Nanobody design against a Palleronia peptidase inhibitor I78 family protein

The target is a peptidase inhibitor I78 family protein from Palleronia, possibly one domain of it.

Target sequence: MTNPIRFALVLSALGLAGCVDDTDMSSAAPDLVSQGEMPRFCRGAAAEEFSARPMDVITLPAEPDQGMYTVPGQIDDLFFYCTFSAEGRLVGVDRA

Starting nanobody, numbered sequentially rather than by an antibody scheme: EVQLVESGGGLVQAGGSLRLSCVASGIIVEFYLLAWYRQPPGNERDWVATIYDDITKYADSVKGRFTVSRDNAKNTLYLQMNSLEPEDTATYYCWDMYKRIWGQGTLVTVSS

Here is the predicted structure of the unmutated complex.
Amino acid sequence: MTNPIRFALVLSALGLAGCVDDTDMSSAAPDLVSQGEMPRFCRGAAAEEFSARPMDVITLPAEPDQGMYTVPGQIDDLFFYCTFSAEGRLVGVDRA
Amino acid sequence: EVQLVESGGGLVQAGGSLRLSCVASGIIVEFYLLAWYRQPPGNERDWVATIYDDITKYADSVKGRFTVSRDNAKNTLYLQMNSLEPEDTATYYCWDMYKRIWGQGTLVTVSS
Repeated sequence: MTNPIRFALVLSALGLAGCVDDTDMSSAAPDLVSQGEMPRFCRGAAAEEFSARPMDVITLPAEPDQGMYTVPGQIDDLFFYCTFSAEGRLVGVDRA
Repeated sequence: EVQLVESGGGLVQAGGSLRLSCVASGIIVEFYLLAWYRQPPGNERDWVATIYDDITKYADSVKGRFTVSRDNAKNTLYLQMNSLEPEDTATYYCWDMYKRIWGQGTLVTVSS
């Protein structure tokens, strides 16, 4: 299946005016996580943060929390939270 | 508002059994992660057991002796403690991780 180039080529000339470094808008899919996928992404992030294997990490469903999403989790006796922005960007992984 | 109220603590001889209850209001225990912690006299709170959905986890020191469960109709979390030892003496708390709420605790004293 080929990508529809026309629109993307709208003279992407503007794509750069972004000085903006965060042109990441165009590649946001990998950086934005749907609420249903947040537990899986949190598990990987927590495993890395706490030097654990992903299979040893429990994560729970994300819940809205003050305009963001919070994913609770546990590794052995360590409890933690992952926080995602309203748009689904992982903001942090912090011990409880 | 969320409240967790523990009960069932008391004095029991080593080798005995006790069942603690944690009655919740303001949340539905079926859908929340709930955990038991205990605080021995003069020490920090230590994790004991967790239940979420059909997953249960236990600290190594209690594995095989303690069982966490819940009764959804009564909105209540339980901790069944068997083969109690003096080192199990502590104030036991239930914990709601989503709302970050503790109960008031119930004291368990295990004598030899």

All structures and binding effects here are computed, not measured.

1. Y98T edits CDR3 of the starting design, the first template. The binder's Tyr98 lies against the target's Leu60, Glu63 and Pro72 and hydrogen-bonds to the backbone of Pro61. Carrying Y98T, the nanobody is predicted to bind more strongly, and this mutant becomes the template. Thr98 touches only Glu63, so the contacts do not explain the gain, though a compact side chain may fit here with less strain.

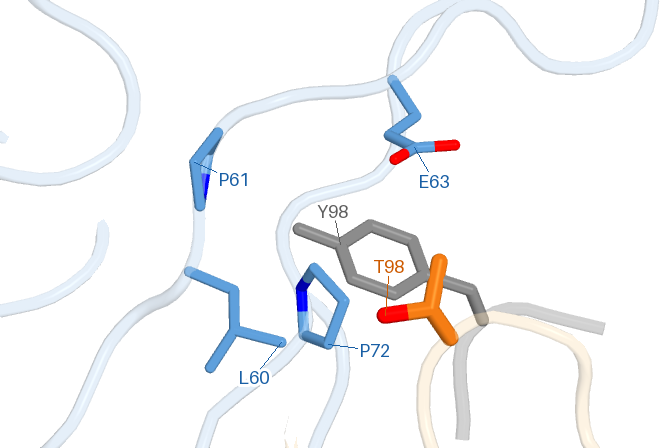
Y98T beside target Leu60, Pro61, Glu63 and Pro72, with the old side chain in gray, the new one in orange and target residues in blue. In every panel, a dashed line is a polar contact in that particular model; a bond that most other predictions lack is treated as absent in the text.

2. M97L changes the neighbouring CDR3 residue, which rests on the target's strand residues Pro72, Gly73, Phe79, Phe80 and Tyr81 and makes a backbone hydrogen bond to Tyr81. The edit is computed to be strongly affinity-enhancing and is carried forward. Leu97 keeps all of these contacts except Phe80. Being branched and less flexible than methionine, it may fill this largely hydrophobic patch at a lower cost in mobility.

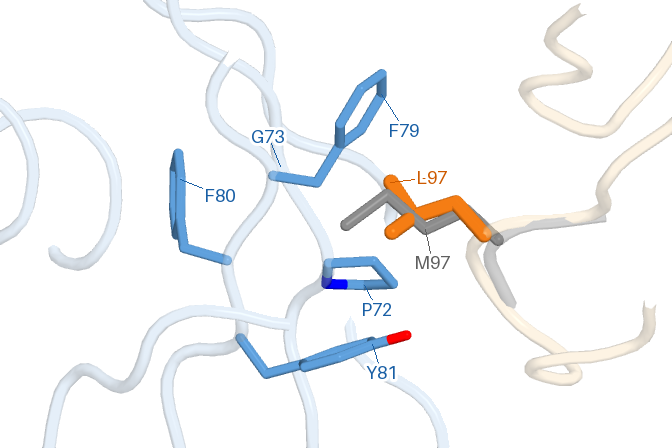
M97L with target Pro72, Gly73, Phe79, Phe80 and Tyr81.

3. Y52I replaces a CDR2 tyrosine that, in the current template, leans on the target's loop residues Ile58 and Leu60. In the prediction, the edit seems to hurt binding badly, and it is dropped. The mutant has no reliable bound pose from which to read contacts. Isoleucine is hydrophobic too, so hydrophobicity alone is apparently not enough here.

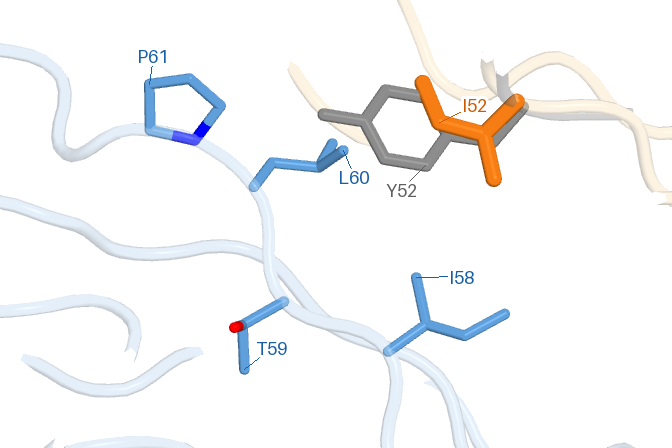
Y52I beside the target loop from Ile58 to Pro61.

4. T98R puts a long, positive side chain where the template's threonine now touches the target's Glu63 and Pro72. The predicted binding outlook is strongly negative, and threonine stays. Arg98 keeps those contacts, reaches Leu60, hydrogen-bonds to the Pro61 backbone and forms a salt bridge with Glu63. Tyrosine has a similar reach and also trails threonine, which suggests that bulk here costs more than the added contacts repay.

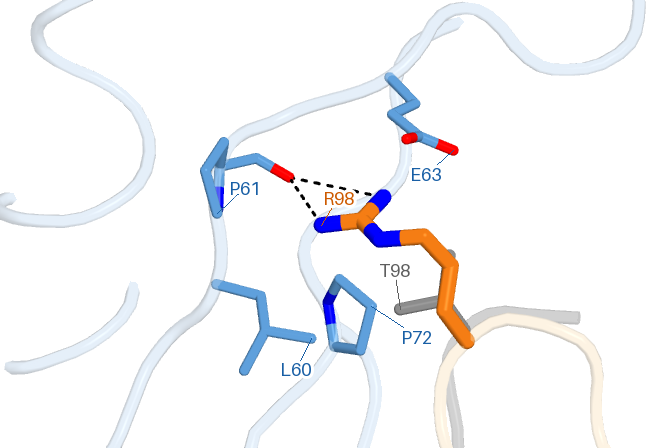
T98R with target Leu60, Pro61, Glu63 and Pro72.

5. R100D reverses the charge of a CDR3 arginine that lies against the target's Tyr81. Judged against the template, the mutant's modelled hold is far looser, and the edit is discarded. The binder cannot be placed with confidence. Arginine's long chain and flat, positive tip suit an aromatic ring, and the short, negative aspartate probably cannot stand in for them.

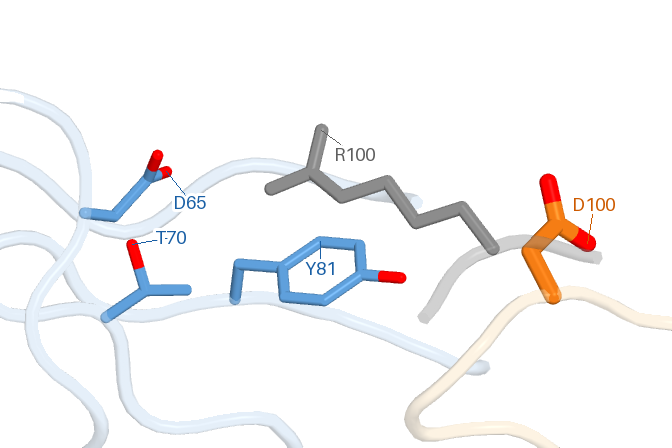
R100D with target Asp65, Thr70 and Tyr81.

6. K99N substitutes a neutral amide for the CDR3 lysine that forms a salt bridge with the target's Glu63. The mutant's predicted grip is about as tight as before, and the template is unchanged. Asn99 makes no lasting contact with the target. The salt bridge therefore seems to contribute little, as is common for charge pairs that compete with water.

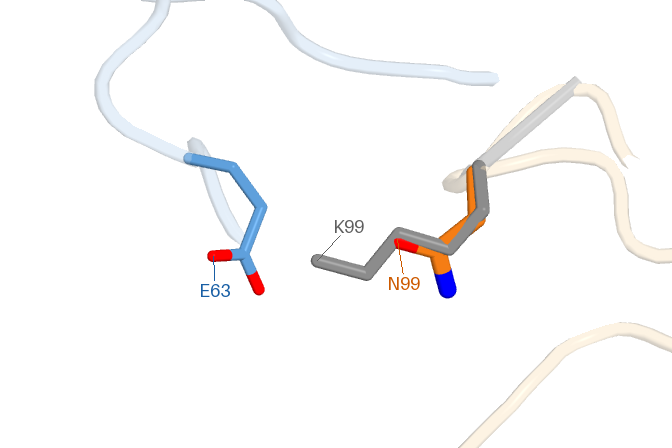
K99N with target Glu63.

7. L33Y introduces an aromatic ring in CDR1, where the binder's leucine meets the target's Leu60. Carrying Y33 in place of leucine, the nanobody is expected to be a far weaker binder, so Leu33 remains. No dependable pose emerges. The leucine pairing may leave too little room for a tyrosine.

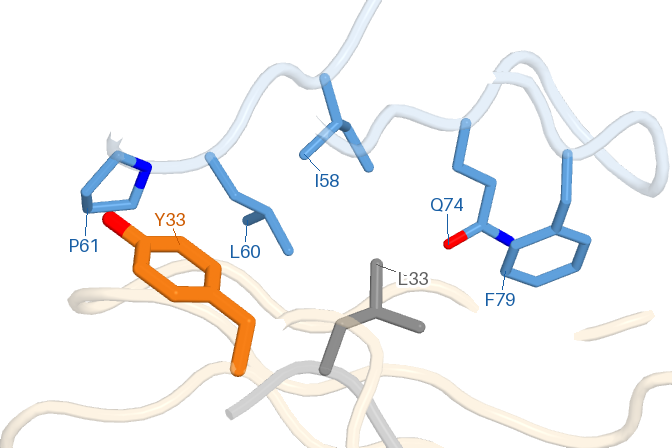
L33Y with target Ile58, Leu60, Pro61, Gln74 and Phe79.

8. Y52F removes only the hydroxyl from the binder's ring that covers the target's Ile58 and Leu60. The edit is computed to be sharply affinity-lowering and is not kept. Phe52 touches the same residues, so the contacts leave the loss unexplained. The hydroxyl appears to matter, although no hydrogen bond from it to the target is seen.

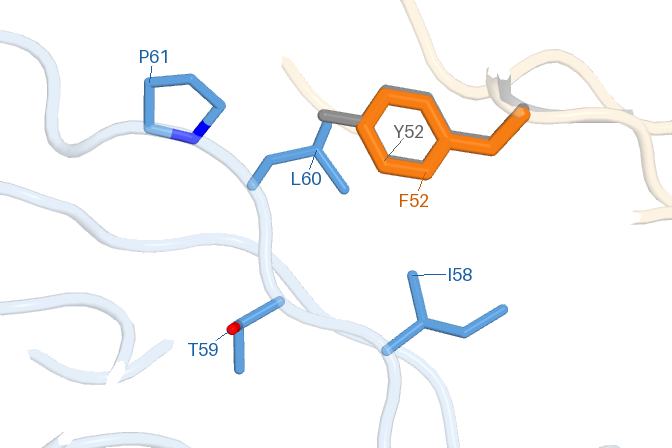
Y52F with target Ile58, Thr59, Leu60 and Pro61.

9. R100N gives the binder a short, neutral side chain in place of the arginine on the target's Tyr81. As modelled, the edit seems to hurt binding, and arginine is retained. Asn100 only grazes Tyr81. Lost reach or lost positive charge could explain both this result and that of aspartate, whose negative charge may add a further penalty.

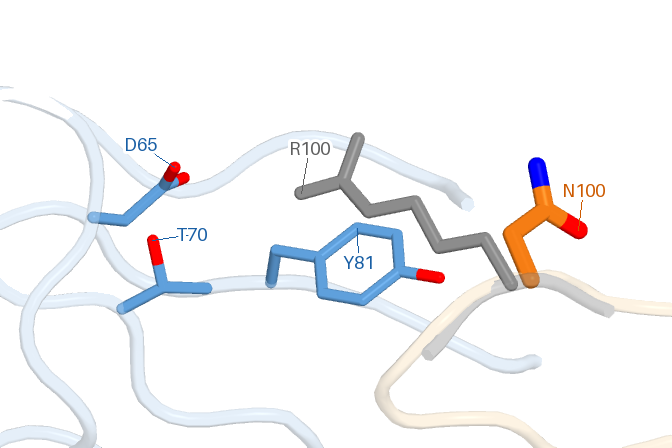
R100N with target Asp65, Thr70 and Tyr81.

10. W95F shrinks the CDR3 tryptophan that sits against the target's Phe79. The computed outlook for binding is very poor, and the template stands. The pose is too uncertain to assign contacts to Phe95. A smaller ring may fail to replace the broad indole, either against the target or in supporting CDR3.

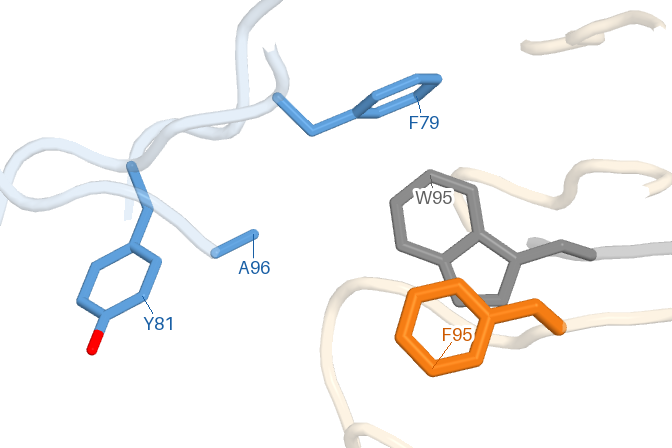
W95F with target Phe79, Tyr81 and Ala96.

11. Y52R places a charged, flexible side chain where the binder's tyrosine meets the target's Ile58 and Leu60. Compared with the template, the mutant is predicted to hold the target much more loosely, and it is set aside. It settles into no trustworthy pose. A charge is probably a poor partner for these aliphatic residues, and the tyrosine's ring and hydroxyl are both gone.

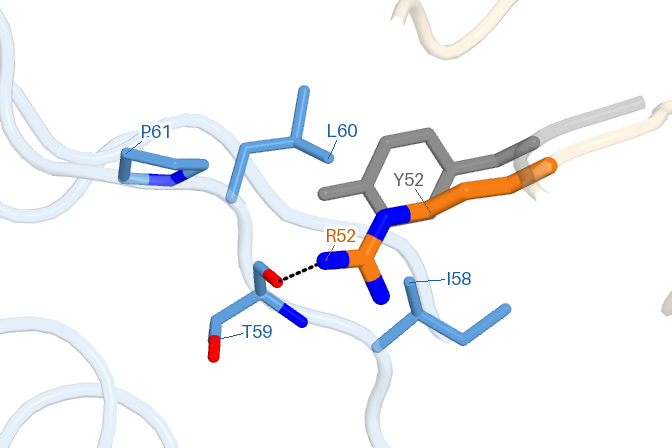
Y52R beside the target loop from Ile58 to Pro61.

12. W95M exchanges the binder's indole on the target's Phe79 for a flexible hydrophobic chain. The modelled grip is far looser than before, so Trp95 stays. The bound arrangement is again uncertain. Together with the phenylalanine result, this suggests that the position needs tryptophan's particular size and shape.

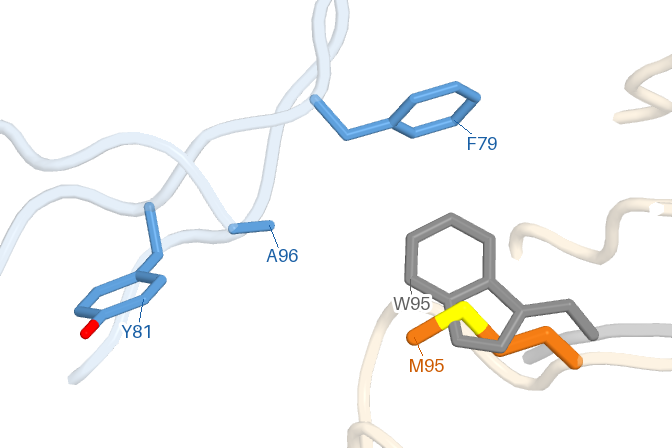
W95M with target Phe79, Tyr81 and Ala96.

13. K99H replaces the binder's lysine, salt-bridged to the target's Glu63, with a mostly neutral ring. With K99H, the nanobody is predicted to be a stronger binder, and the mutant becomes the template. His99 has no stable target contact. Elsewhere, the binder's Trp95 gains the target's Ala96, while its framework residue Trp47 leaves the target's Asp76. Asparagine removes the same salt bridge without benefit, so the gain may come from an effect of histidine on the shape of CDR3.

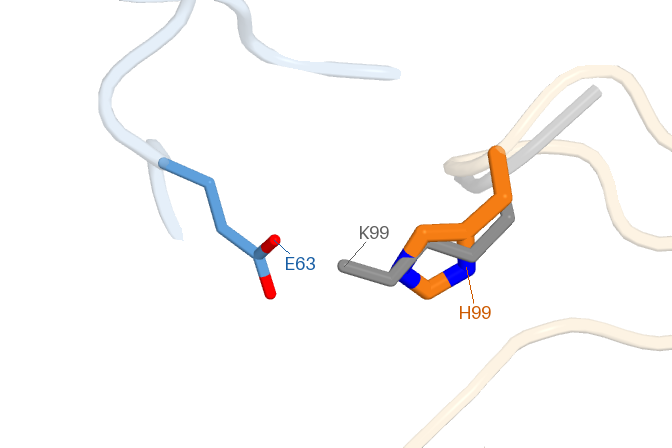
K99H with target Glu63.

14. T50L alters a CDR2 threonine that touches and hydrogen-bonds to the target's Gln74. The edit is predicted to lower affinity greatly and is dropped. Leu50 touches Gln74 and Ile58 but makes no hydrogen bond. The binder's Leu33 gains the target's Ile58 and Gln74, and its Trp47 trades Phe79 for Asp76. Its Trp95 and Thr98 lose the target's Ala96 and Pro72, respectively. The larger, nonpolar residue probably shifts the whole interface as well as depriving Gln74 of a partner.

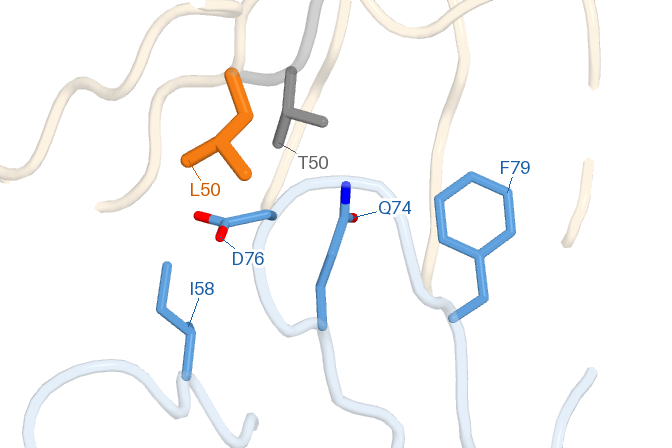
T50L with target Ile58, Gln74, Asp76 and Phe79.

15. L97P changes the binder's leucine that covers the target's Pro72, Gly73, Phe79 and Tyr81. The modelled binding outlook is strongly negative, and leucine is kept. Pro97 preserves the backbone hydrogen bond to Tyr81 but rests only on Phe79. The binder's Trp95 loses the target's Ala96, its Thr98 moves from Pro72 to Glu63, and its Trp47 picks up Gln74 and Asp76. Proline is probably too short to fill the patch and may also bend CDR3.

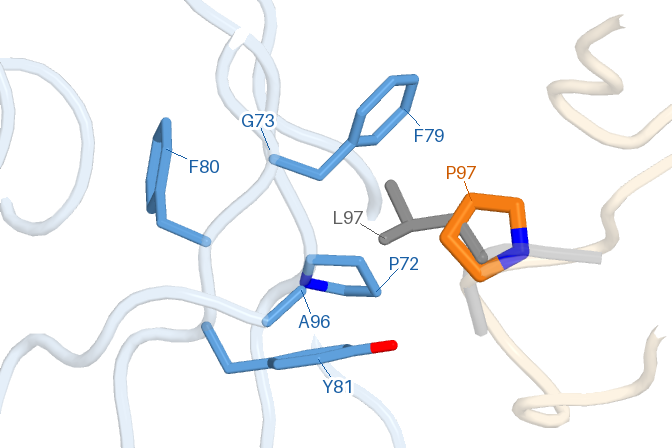
L97P with target Pro72, Gly73, Phe79, Tyr81 and Ala96.

16. Y52F returns, now on the template with His99, where the binder's Tyr52 still meets the target's Ile58 and Leu60. Judged against this template, the mutant's computed hold is looser, and tyrosine stays. Phe52 again keeps the same partners. The penalty is smaller than before but still points to a role for the hydroxyl that the contacts do not reveal.

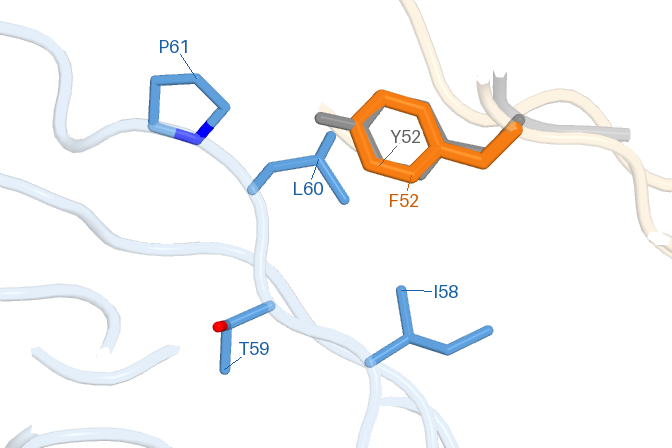
Y52F beside the target loop from Ile58 to Pro61.

17. Y32R replaces a CDR1 tyrosine that hydrogen-bonds to the target's Glu63. The mutant's expected grip is much looser than before, and the edit is not adopted. Arg32 forms a salt bridge with Glu63. The binder's Trp47 regains the target's Asp76 and its Arg100 hydrogen-bonds to Tyr81, while its Trp95 loses Ala96. These changes do not readily explain so large a loss, but a flexible, well-hydrated arginine may cost more to hold in place than a tyrosine.

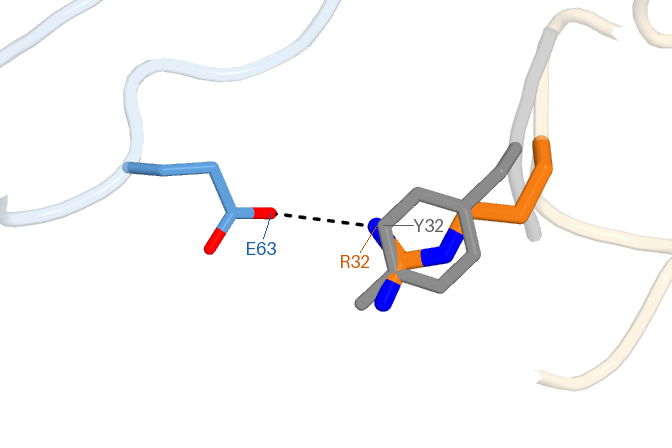
Y32R with target Glu63.

18. L33F puts a nonpolar ring in place of the binder's leucine against the target's Leu60. Carrying L33F, the nanobody is predicted to bind far more weakly than the template, which is retained. No convincing complex results. Since phenylalanine fares like tyrosine, the ring's bulk or shape is a likelier problem than tyrosine's hydroxyl.

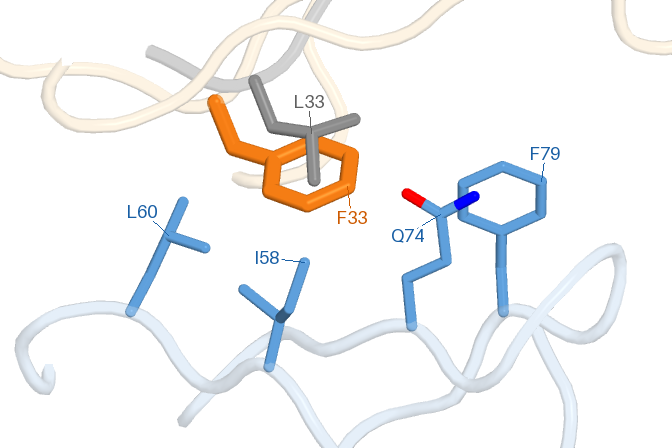
L33F with target Ile58, Leu60, Gln74 and Phe79.

19. L33W brings a still larger ring to the binder's contact between Leu33 and the target's Leu60. The edit is computed to be strongly affinity-lowering, and leucine stays. The mutant cannot be reliably positioned on the target. The agreement among the aromatic edits suggests a space suited to a smaller, aliphatic side chain.

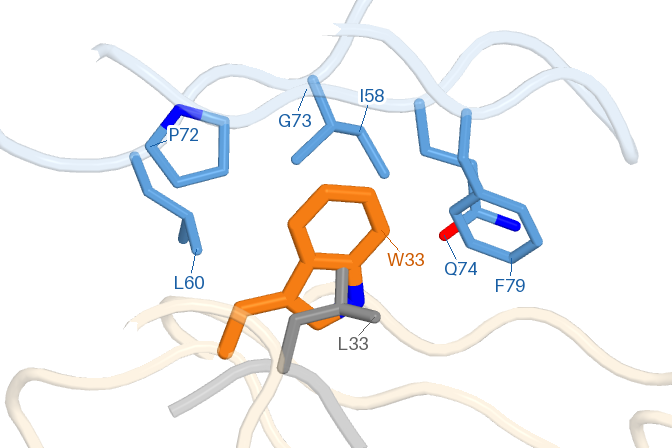
L33W with target Ile58, Leu60, Pro72, Gly73, Gln74 and Phe79.

The best design is mutant 13, which carries M97L, Y98T and K99H. It is predicted to bind far better than the starting nanobody, and its interface is modelled with confidence.

Final sequence: EVQLVESGGGLVQAGGSLRLSCVASGIIVEFYLLAWYRQPPGNERDWVATIYDDITKYADSVKGRFTVSRDNAKNTLYLQMNSLEPEDTATYYCWDLTHRIWGQGTLVTVSS

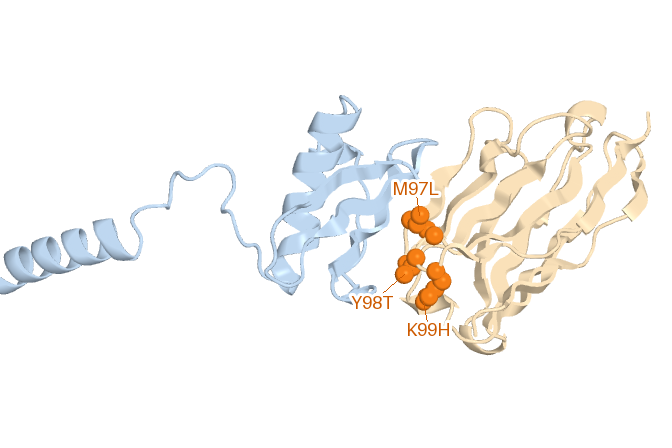
The whole final complex, with the target in pale blue, the binder in pale orange and the side chains that differ from the start as orange spheres.

The predictions favor a binder that covers the target's strand patch of Pro72, Gly73, Phe79 and Tyr81 with well-fitted CDR3 side chains. That means leucine at 97, a broad tryptophan at 95, a compact threonine at 98 and a long arginine at 100 to reach Tyr81. Histidine is preferred at 99, apparently for an indirect reason. The binder's Tyr37 and Trp47 also meet the target's Phe79, and its Lys57 meets Ile58, but these positions are untested.

Against the target's loop at Ile58 and Leu60, the predictions favor the binder's Leu33 and Tyr52, hydroxyl included. They also favor neutral hydrogen-bonding residues, with the binder's Thr50 facing the target's Gln74 and its Tyr32 facing Glu63. They disfavor aromatic rings at 33, leucine at 50, smaller residues at 95, proline at 97, bulk at 98 and short polar residues at 100. Salt bridges to the target's Glu63 bring no predicted advantage: the one from position 99 is dispensable, and arginines that create one at 32 or 98 are expected to weaken binding greatly.